Designing a nanobody against Xylaria Ten1

The target is the CST complex subunit Ten1 from Xylaria: MSNGPLPSERTLLSALCKKQIGDKVRFLGCVTDYSTHSGQITLKHRCPKEDGDIEALVDVNLLLKSLKSEQTDLGQWIHVIGYITFLNRTSSSSKITPRVGVQALVLWIARDLDLGTYEKSMLADAN

The starting nanobody, numbered sequentially along the chain: EVQLVESGGGLVQAGGSLRLSCVASGITVETNIMAWYRQPPGNERDWVATIFGGRPYIADSVKGRFTVSRDNAKNTLYLQMNSLEPEDTATYYCWDTTNKIWGQGTLVTVSS

Backbone model:
């Protein structure tokens, strides 16, 4: 992509629930599910300082013709740039697993990922 | 200046249907991410539906009953509400995600 540097767009997956619908985000997550029916990848990234399990439901239907099988393998770490399409919070309900919808514009495999370094960088920016 | 004007609200009996409209000016509905929210009496605003690039996203609580659509020629966003229930009673708002602008809202009251 030809966009300039985007550190201010980088967001921990666990912080996506604090965004608004329509926000453009860039985040890293691990593939936990892929639904070929819906064209949806489920991503998670459990960060020690960000309690709670949040799922990013990533709509990849705009990318299907370029999507490689390796990008949807369970356990794969991928970066996503996209727009938030929904924030599915269960307020005072019994089960609270927040889900955030993202329409992917671009995704790519996080090659040579050092997860600890990534987390430290993102937590420093968040503070 | 961006303006969003909702209409189509009113009183309807349970089981009935209603179509809300949101006419936009100052933006193009086709190219923007547009959403519907609702605020039940005494409660916070809840997300109802989003449309992006013609793809709809619907809240679980109304999936199967509500649909979101647009008419690009009229620059209008729609919310079709079927099988209405009293818990659907709320003020419904159109939301422009790009400019962070709300419409004035249209009240929907569903009587039992």
């Amino acid at each position: 992509m030809s966009n300039g540097p985007l550190p201010s767009e980088r967001t921990l997956l666990s912080a996506l629930c604090k965004k608004q619908i329509g926000d453009k985000v860039r985040f890293l997550g691990c593939v936990t599910d892929y639904s070929t029916h819906s064209g949806q990848i489920t991503l998670k990234h459990r960060c020690p300082k960000e309690d709670g399990d949040i799922e990013a439901l990533v709509d990849v239907n705009l990318l299907l013709k370029s999507l490689k099988s390796e990008q949807t393998d369970l356990g794969q770490w991928i970066h996503v740039i996209g727009y938030i399409t929904f924030l599915n919070r269960t307020s005072s309900s019994s089960k609270i697993t927040p889900r955030v919808g993202v329409q992917a514009l671009v995704l790519w495999i996080a090659r040579d990922l050092d997860l600890g370094t990534y987390e430290k960088s993102m937590l420093a920016d968040a503070n | 200046e961006v303006q969003l004007v909702e209409s189509g609200g009113g009183l309807v009996q349970a089981g009935g249907s209603l179509r809300l409209s949101c006419v936009a000016s100052g933006i193009t509905v086709e190219t923007n991410i547009m959403a519907w929210y609702r605020q039940p009496p005494g409660n916070e605003r809840d997300w109802v539906a989003t449309i992006f690039g013609g793809r709809p996203y619907i809240a679980d609580s109304v999936k199967g009953r509500f649909t979101v659509s647009r008419d690009n020629a009229k620059n209008t966003l729609y919310l079709q509400m079927n099988s209405l229930e009293p818990e659907d009673t709320a003020t419904y708002y159109c939301w422009d995600t790009t400019n962070k602008i709300w419409g004035q809202g249209t009240l929907v009251t569903v009587s039992s």

All structures and binding effects described here are predicted by computation, not measured in a laboratory.

The first trial puts valine in place of Lys100 in the binder's CDR3, and predicted affinity decreases. The lysine hydrogen-bonds to the target's Gln20 and forms a salt bridge with its Asp23. Valine is short and uncharged, so it can do neither, and the variant has no reliably modelled position on the target. Lys100 stays.

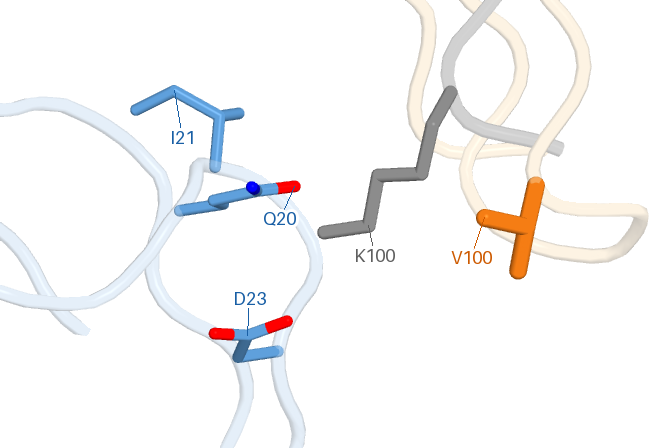
Valine in place of Lys100 near the target's Gln20, Ile21 and Asp23, with the old side chain gray, the new one orange and target residues blue. These views use one predicted model apiece and draw its polar contacts as dashes; the text counts only contacts that most of the models share.

With serine in place of Thr97, also in CDR3, the modelled interaction gets much stronger. Threonine packs against the target's Ile21 and Gly22, whereas serine, one methyl group smaller, only grazes them. Less contact can help if the original side chain is crowded, which may be the case here. This variant becomes the running best.

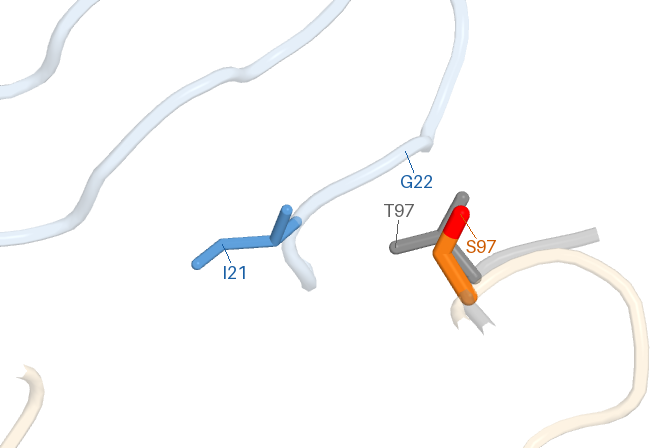
Serine in place of Thr97, beside the target's Ile21 and Gly22.

Asparagine in place of the new Ser97 decreases predicted affinity sharply. The light touch on the target's Ile21 and Gly22 gives way to an uncertain binding arrangement. The bulkier amide probably does not fit, and serine is kept.

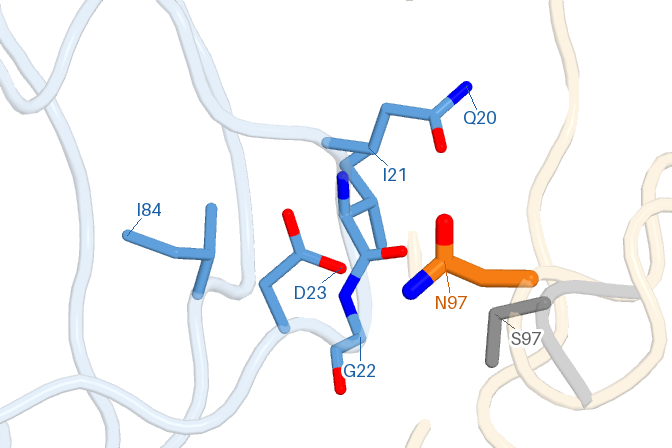
Asparagine in place of Ser97, overlaid on the earlier pose, with the target's Gln20, Ile21, Gly22, Asp23 and Ile84.

Two CDR2 mutations come together, proline in place of Phe52 and asparagine in place of Arg55, and the modelled interaction gets weaker. Phe52 packs on the target's Tyr83 and Gln103 and hydrogen-bonds to Gln103 through its backbone; proline keeps only the packing on Gln103. Arg55 forms a salt bridge with the target's Asp59 and lies against Asn61, while asparagine makes no lasting contact. The binder's Tyr57 also loses its hydrogen bond to Gln103. Either mutation could contribute, and neither is kept.

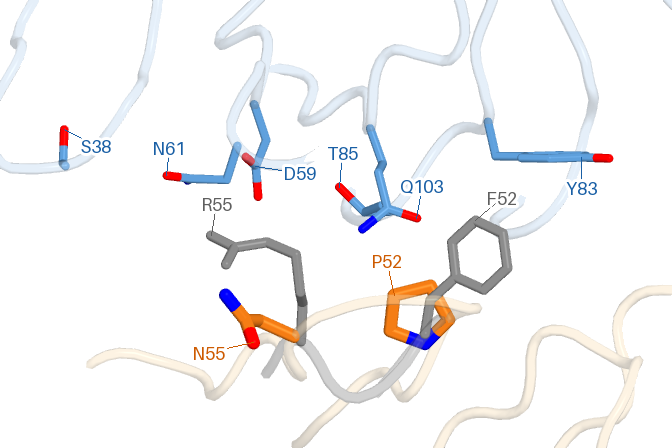
Proline in place of Phe52 and asparagine in place of Arg55, with the target's Asp59, Asn61, Tyr83, Thr85 and Gln103.

Methionine in place of Arg55, together with arginine in place of the binder's Ala59, leaves predicted affinity about the same. Methionine gives up the salt bridge, and the binder's Tyr57 loses its hydrogen bonds. However, the new arginine brushes the target's Leu87, Asn88 and Arg89, which alanine does not reach, and the binder's Ala35, Tyr37 and Trp47 gain contacts with Ile21 or Leu87. Gains and losses may cancel. The running best is unchanged.

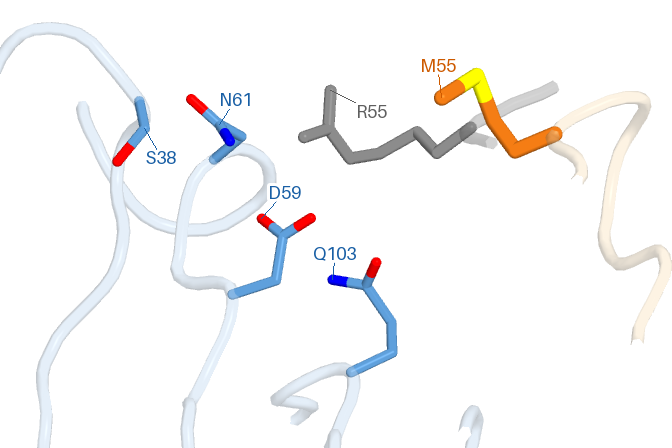
Methionine in place of Arg55, with the target's Ser38, Asp59, Asn61 and Gln103.

Asparagine in place of Arg55, this time alone, makes the modelled interaction much weaker. The short, neutral side chain just reaches the target's Gln103 and cannot replace the salt bridge to Asp59. The loss is larger than when proline accompanied it, for reasons the contacts do not reveal. Arg55 stays.

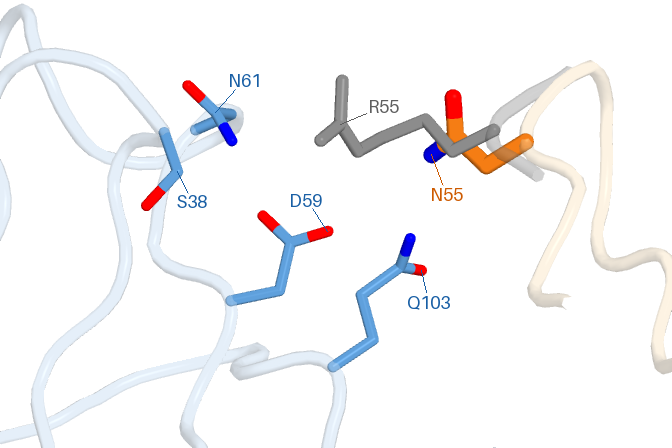
Asparagine in place of Arg55, with the target's Ser38, Asp59, Asn61 and Gln103.

Predicted affinity is essentially unchanged with arginine in place of Thr98 in CDR3. Neither residue holds a contact with the target, so the added charge apparently finds no partner. The mutation is not carried forward.

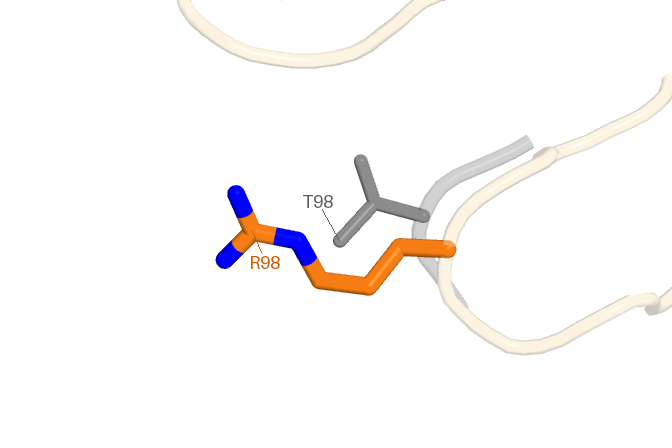
Arginine in place of Thr98, with no target residue close enough to show.

Glycine in place of Lys100 brings a large decrease in predicted affinity. With the side chain gone, so are the bonds to the target's Gln20 and Asp23, and the binder's Ile33 comes away from Gly22. Taken with the valine result, this suggests that lysine's long, charged side chain anchors CDR3, and it is retained.

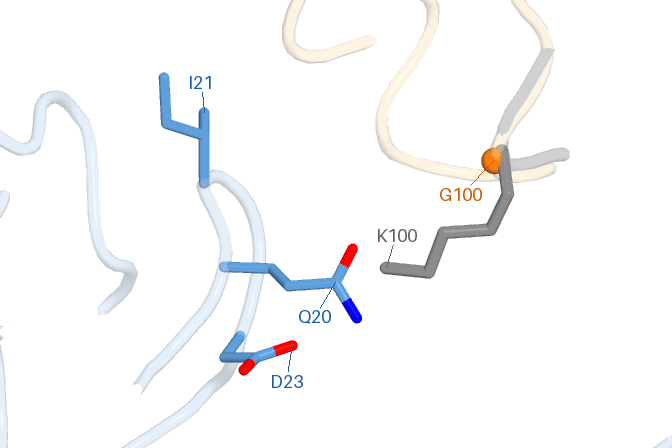
Glycine in place of Lys100, near the target's Gln20, Ile21 and Asp23.

The next trial pairs glutamate in place of Arg55 with proline in place of the binder's Ala59, and the modelled interaction gets far weaker. No dependable pose emerges. Glutamate would put a negative charge where arginine pairs with the target's Asp59, and proline could strain the backbone at a position that had no contact to lose. Their effects cannot be separated, and both are dropped.

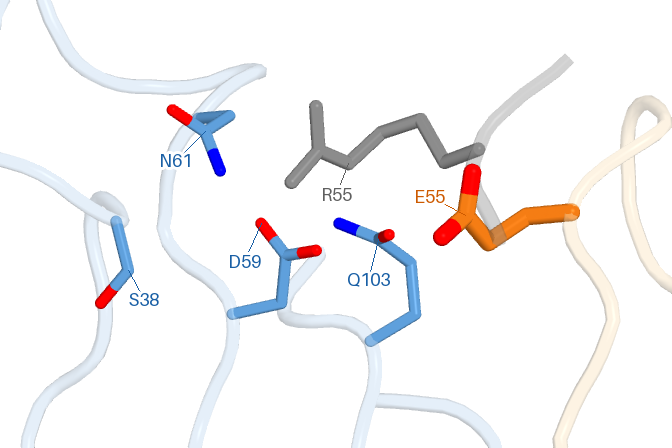
Glutamate in place of Arg55, with the target's Ser38, Asp59, Asn61 and Gln103.

With leucine in place of Phe52 and glutamate in place of Ser97, predicted affinity decreases. The binder shifts on the target, so that leucine meets Gly22 instead of Tyr83 and Gln103. Glutamate packs on the target's Gln20 and Ile21, hydrogen-bonds to the Ile21 backbone and forms a salt bridge with Arg89. Meanwhile the binder's Ile33 leaves Gly22 and Tyr83, and its Tyr37 trades Ile21 for Leu87 and Arg89. Attractive new bonds need not repay a disturbed pose, and the pair is set aside.

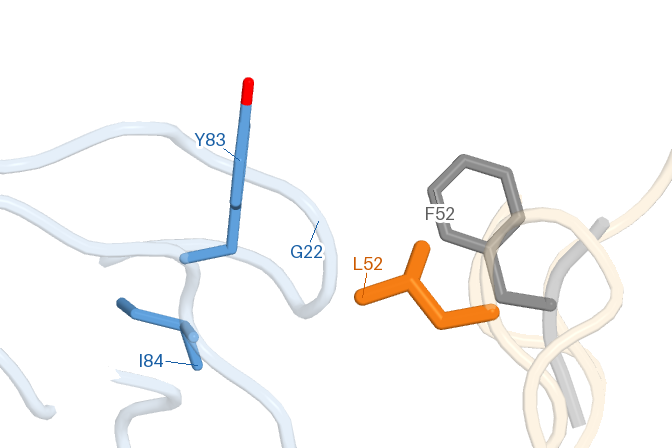
Leucine in place of Phe52, with the old binder overlaid on the new pose, near the target's Gly22, Tyr83 and Ile84.

Leucine in place of Arg55 weakens the modelled interaction greatly. It packs on the target's Leu62, but this hydrophobic contact seems a poor substitute for the salt bridge to Asp59 and the packing on Asn61. Arginine again stays.

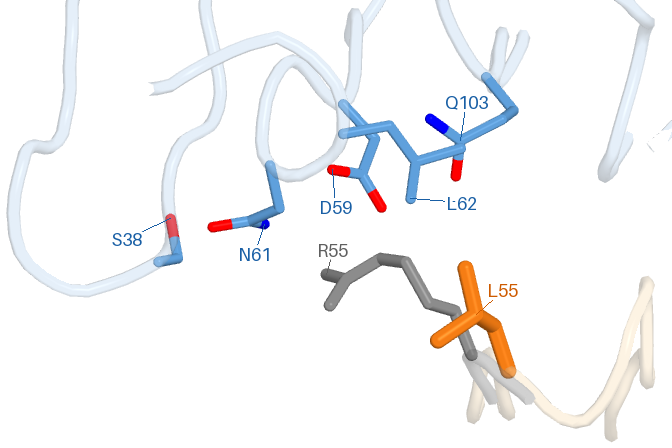
Leucine in place of Arg55, with the target's Ser38, Asp59, Asn61, Leu62 and Gln103.

When the binder carries lysine in place of Ser97, predicted affinity decreases steeply. Serine sits lightly against the target's Ile21 and Gly22, while the lysine variant cannot be placed with confidence. As with asparagine, lack of room is the likely cause, and serine remains.

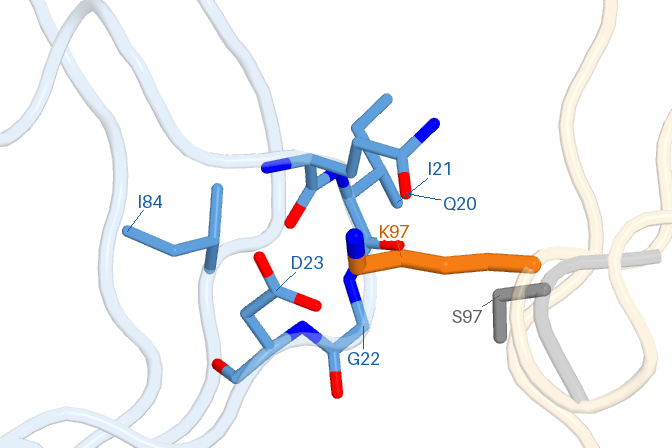
Lysine in place of Ser97, overlaid on the earlier pose, with the target's Gln20, Ile21, Gly22, Asp23 and Ile84.

Glutamate in place of Thr50 in CDR2 makes the modelled interaction much weaker. Threonine packs on the target's Thr85 and hydrogen-bonds to its backbone, a close fit against a strand. Glutamate leaves the pose uncertain, perhaps because it is too long and its charge is costly to bury. Thr50 is kept.

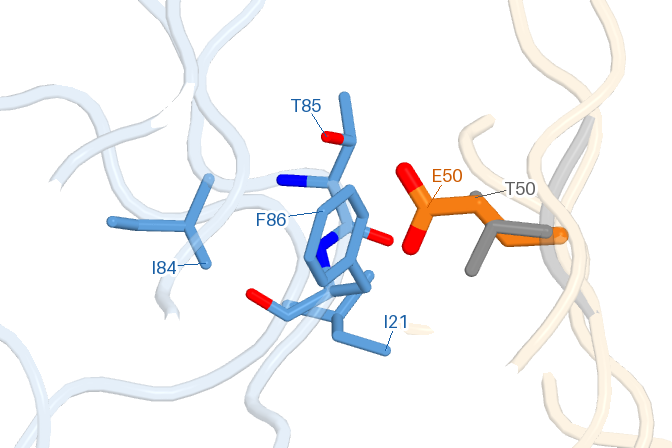
Glutamate in place of Thr50, overlaid on the earlier pose, with the target's Ile21, Ile84, Thr85 and Phe86.

Lysine in place of Tyr57, also in CDR2, decreases predicted affinity by a wide margin. Tyrosine does two jobs, packing on the target's Thr85 and Phe86 and hydrogen-bonding to Asp59 and Gln103. The lysine variant has no convincing pose, suggesting that a flexible positive side chain cannot stand in for the ring, even near an aspartate. Tyr57 stays.

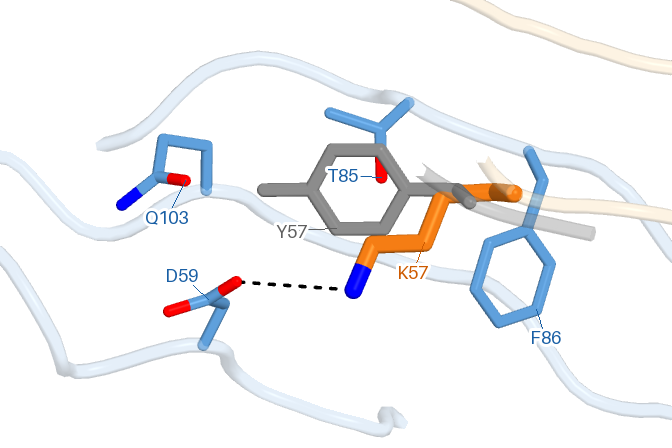
Lysine in place of Tyr57, with the target's Asp59, Thr85, Phe86 and Gln103.

With histidine in place of the binder's Ala59, the modelled interaction gets stronger. Unlike alanine, histidine reaches the target's Leu87, Asn88 and Arg89, though only just. The binder's Ala35 now packs on Ile21, and its Tyr37 hydrogen-bonds to Gln20 and the Ile21 backbone, while Tyr57 leaves the target's Asp59 and Arg55 leaves Asn61. Arginine at this position came with a similar exchange, so a larger residue may settle the binder toward Ile21. This becomes the running best.

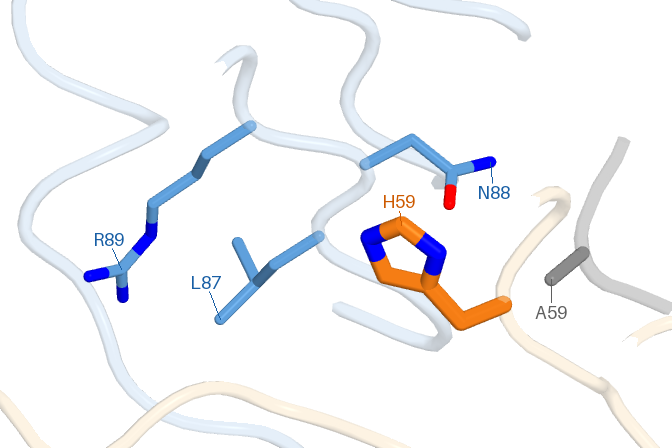
Histidine in place of Ala59, beside the target's Leu87, Asn88 and Arg89.

Predicted affinity decreases with leucine in place of Gly53 in CDR2. Glycine makes no lasting contact, and leucine merely skims the target's Leu62. The previous exchange largely reverses: the binder's Arg55 and Tyr57 regain contacts around the target's Asp59, while Ala35 and Tyr37 lose their new ones. The added bulk may tip the binder back, and glycine is retained.

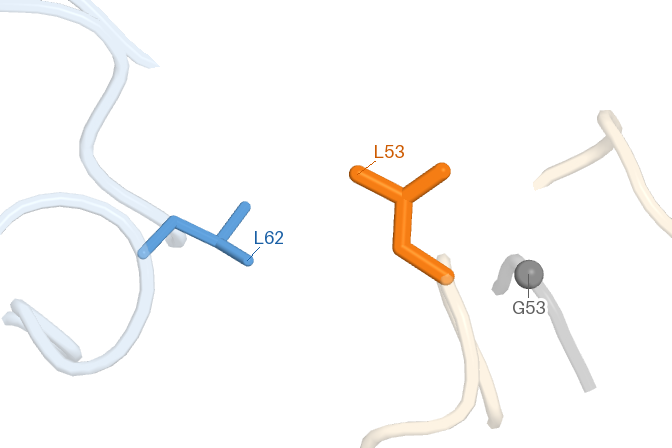
Leucine in place of Gly53, near the target's Leu62.

Threonine in place of Pro56 in CDR2, combined with glycine in place of Ser97, increases predicted affinity. Neither residue at 56 holds a contact with the target. Serine by now packs on the target's Gly22, whereas glycine only grazes Ile21 and Gly22, and the binder's Phe52 loses its packing on Thr85. Extra room at 97 would fit the earlier results, but removing proline could also relax CDR2, so neither mutation can be credited alone. Both are kept.

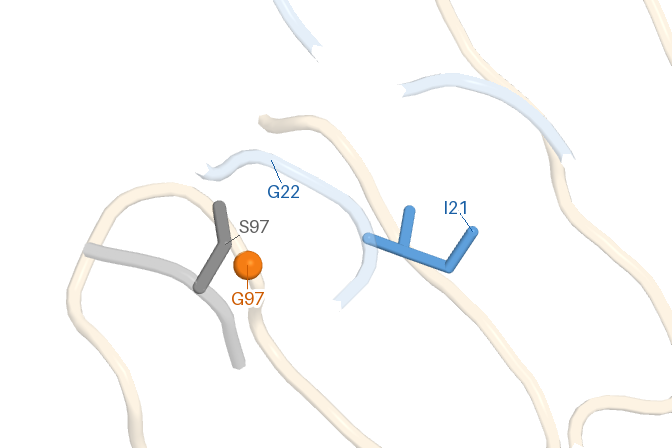
Glycine in place of Ser97, beside the target's Ile21 and Gly22.

The overall best design carries Thr56, His59 and Gly97, with a confidently modelled interface and much higher predicted affinity than the start: EVQLVESGGGLVQAGGSLRLSCVASGITVETNIMAWYRQPPGNERDWVATIFGGRTYIHDSVKGRFTVSRDNAKNTLYLQMNSLEPEDTATYYCWDGTNKIWGQGTLVTVSS

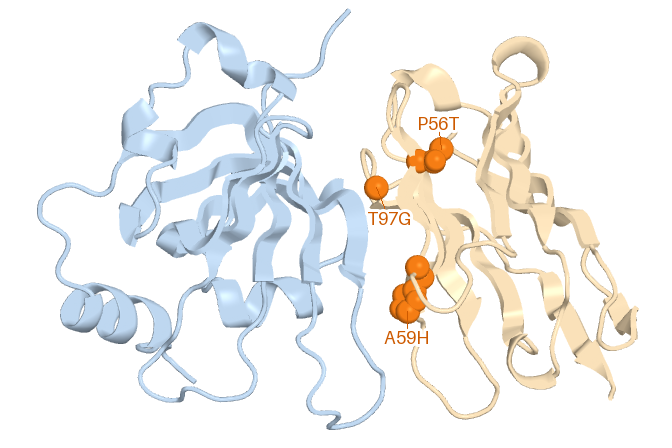
The final complex, with the target pale blue, the binder pale orange and the side chains that differ from the start as orange spheres.

The predictions favor a binder that closely surrounds the target's Ile21 and covers the strand from Tyr83 to Asn88. Ile21 is enclosed by the binder's Ala35, Tyr37, Trp47, Thr50 and Trp95, and Ile33 rests on Gly22 and Tyr83. Along the strand, the models prefer a compact hydrogen-bonding threonine at 50 and an aromatic tyrosine at 57, with histidine at 59 reaching toward Leu87 and Asn88. The binder's Asp60 and Asp46, never varied, meet the target's Asn88 and Arg89. Phe52 lies on Gln103, though it was changed only alongside other mutations.

They also favor long, positive side chains opposite two target aspartates, Lys100 for Asp23 and Arg55 for Asp59, and a very small residue at 97, serine or possibly glycine. The changes to avoid are bulk at 97 or 53, glutamate at 50, lysine at 57, and giving up either of those salt bridges without a gain elsewhere.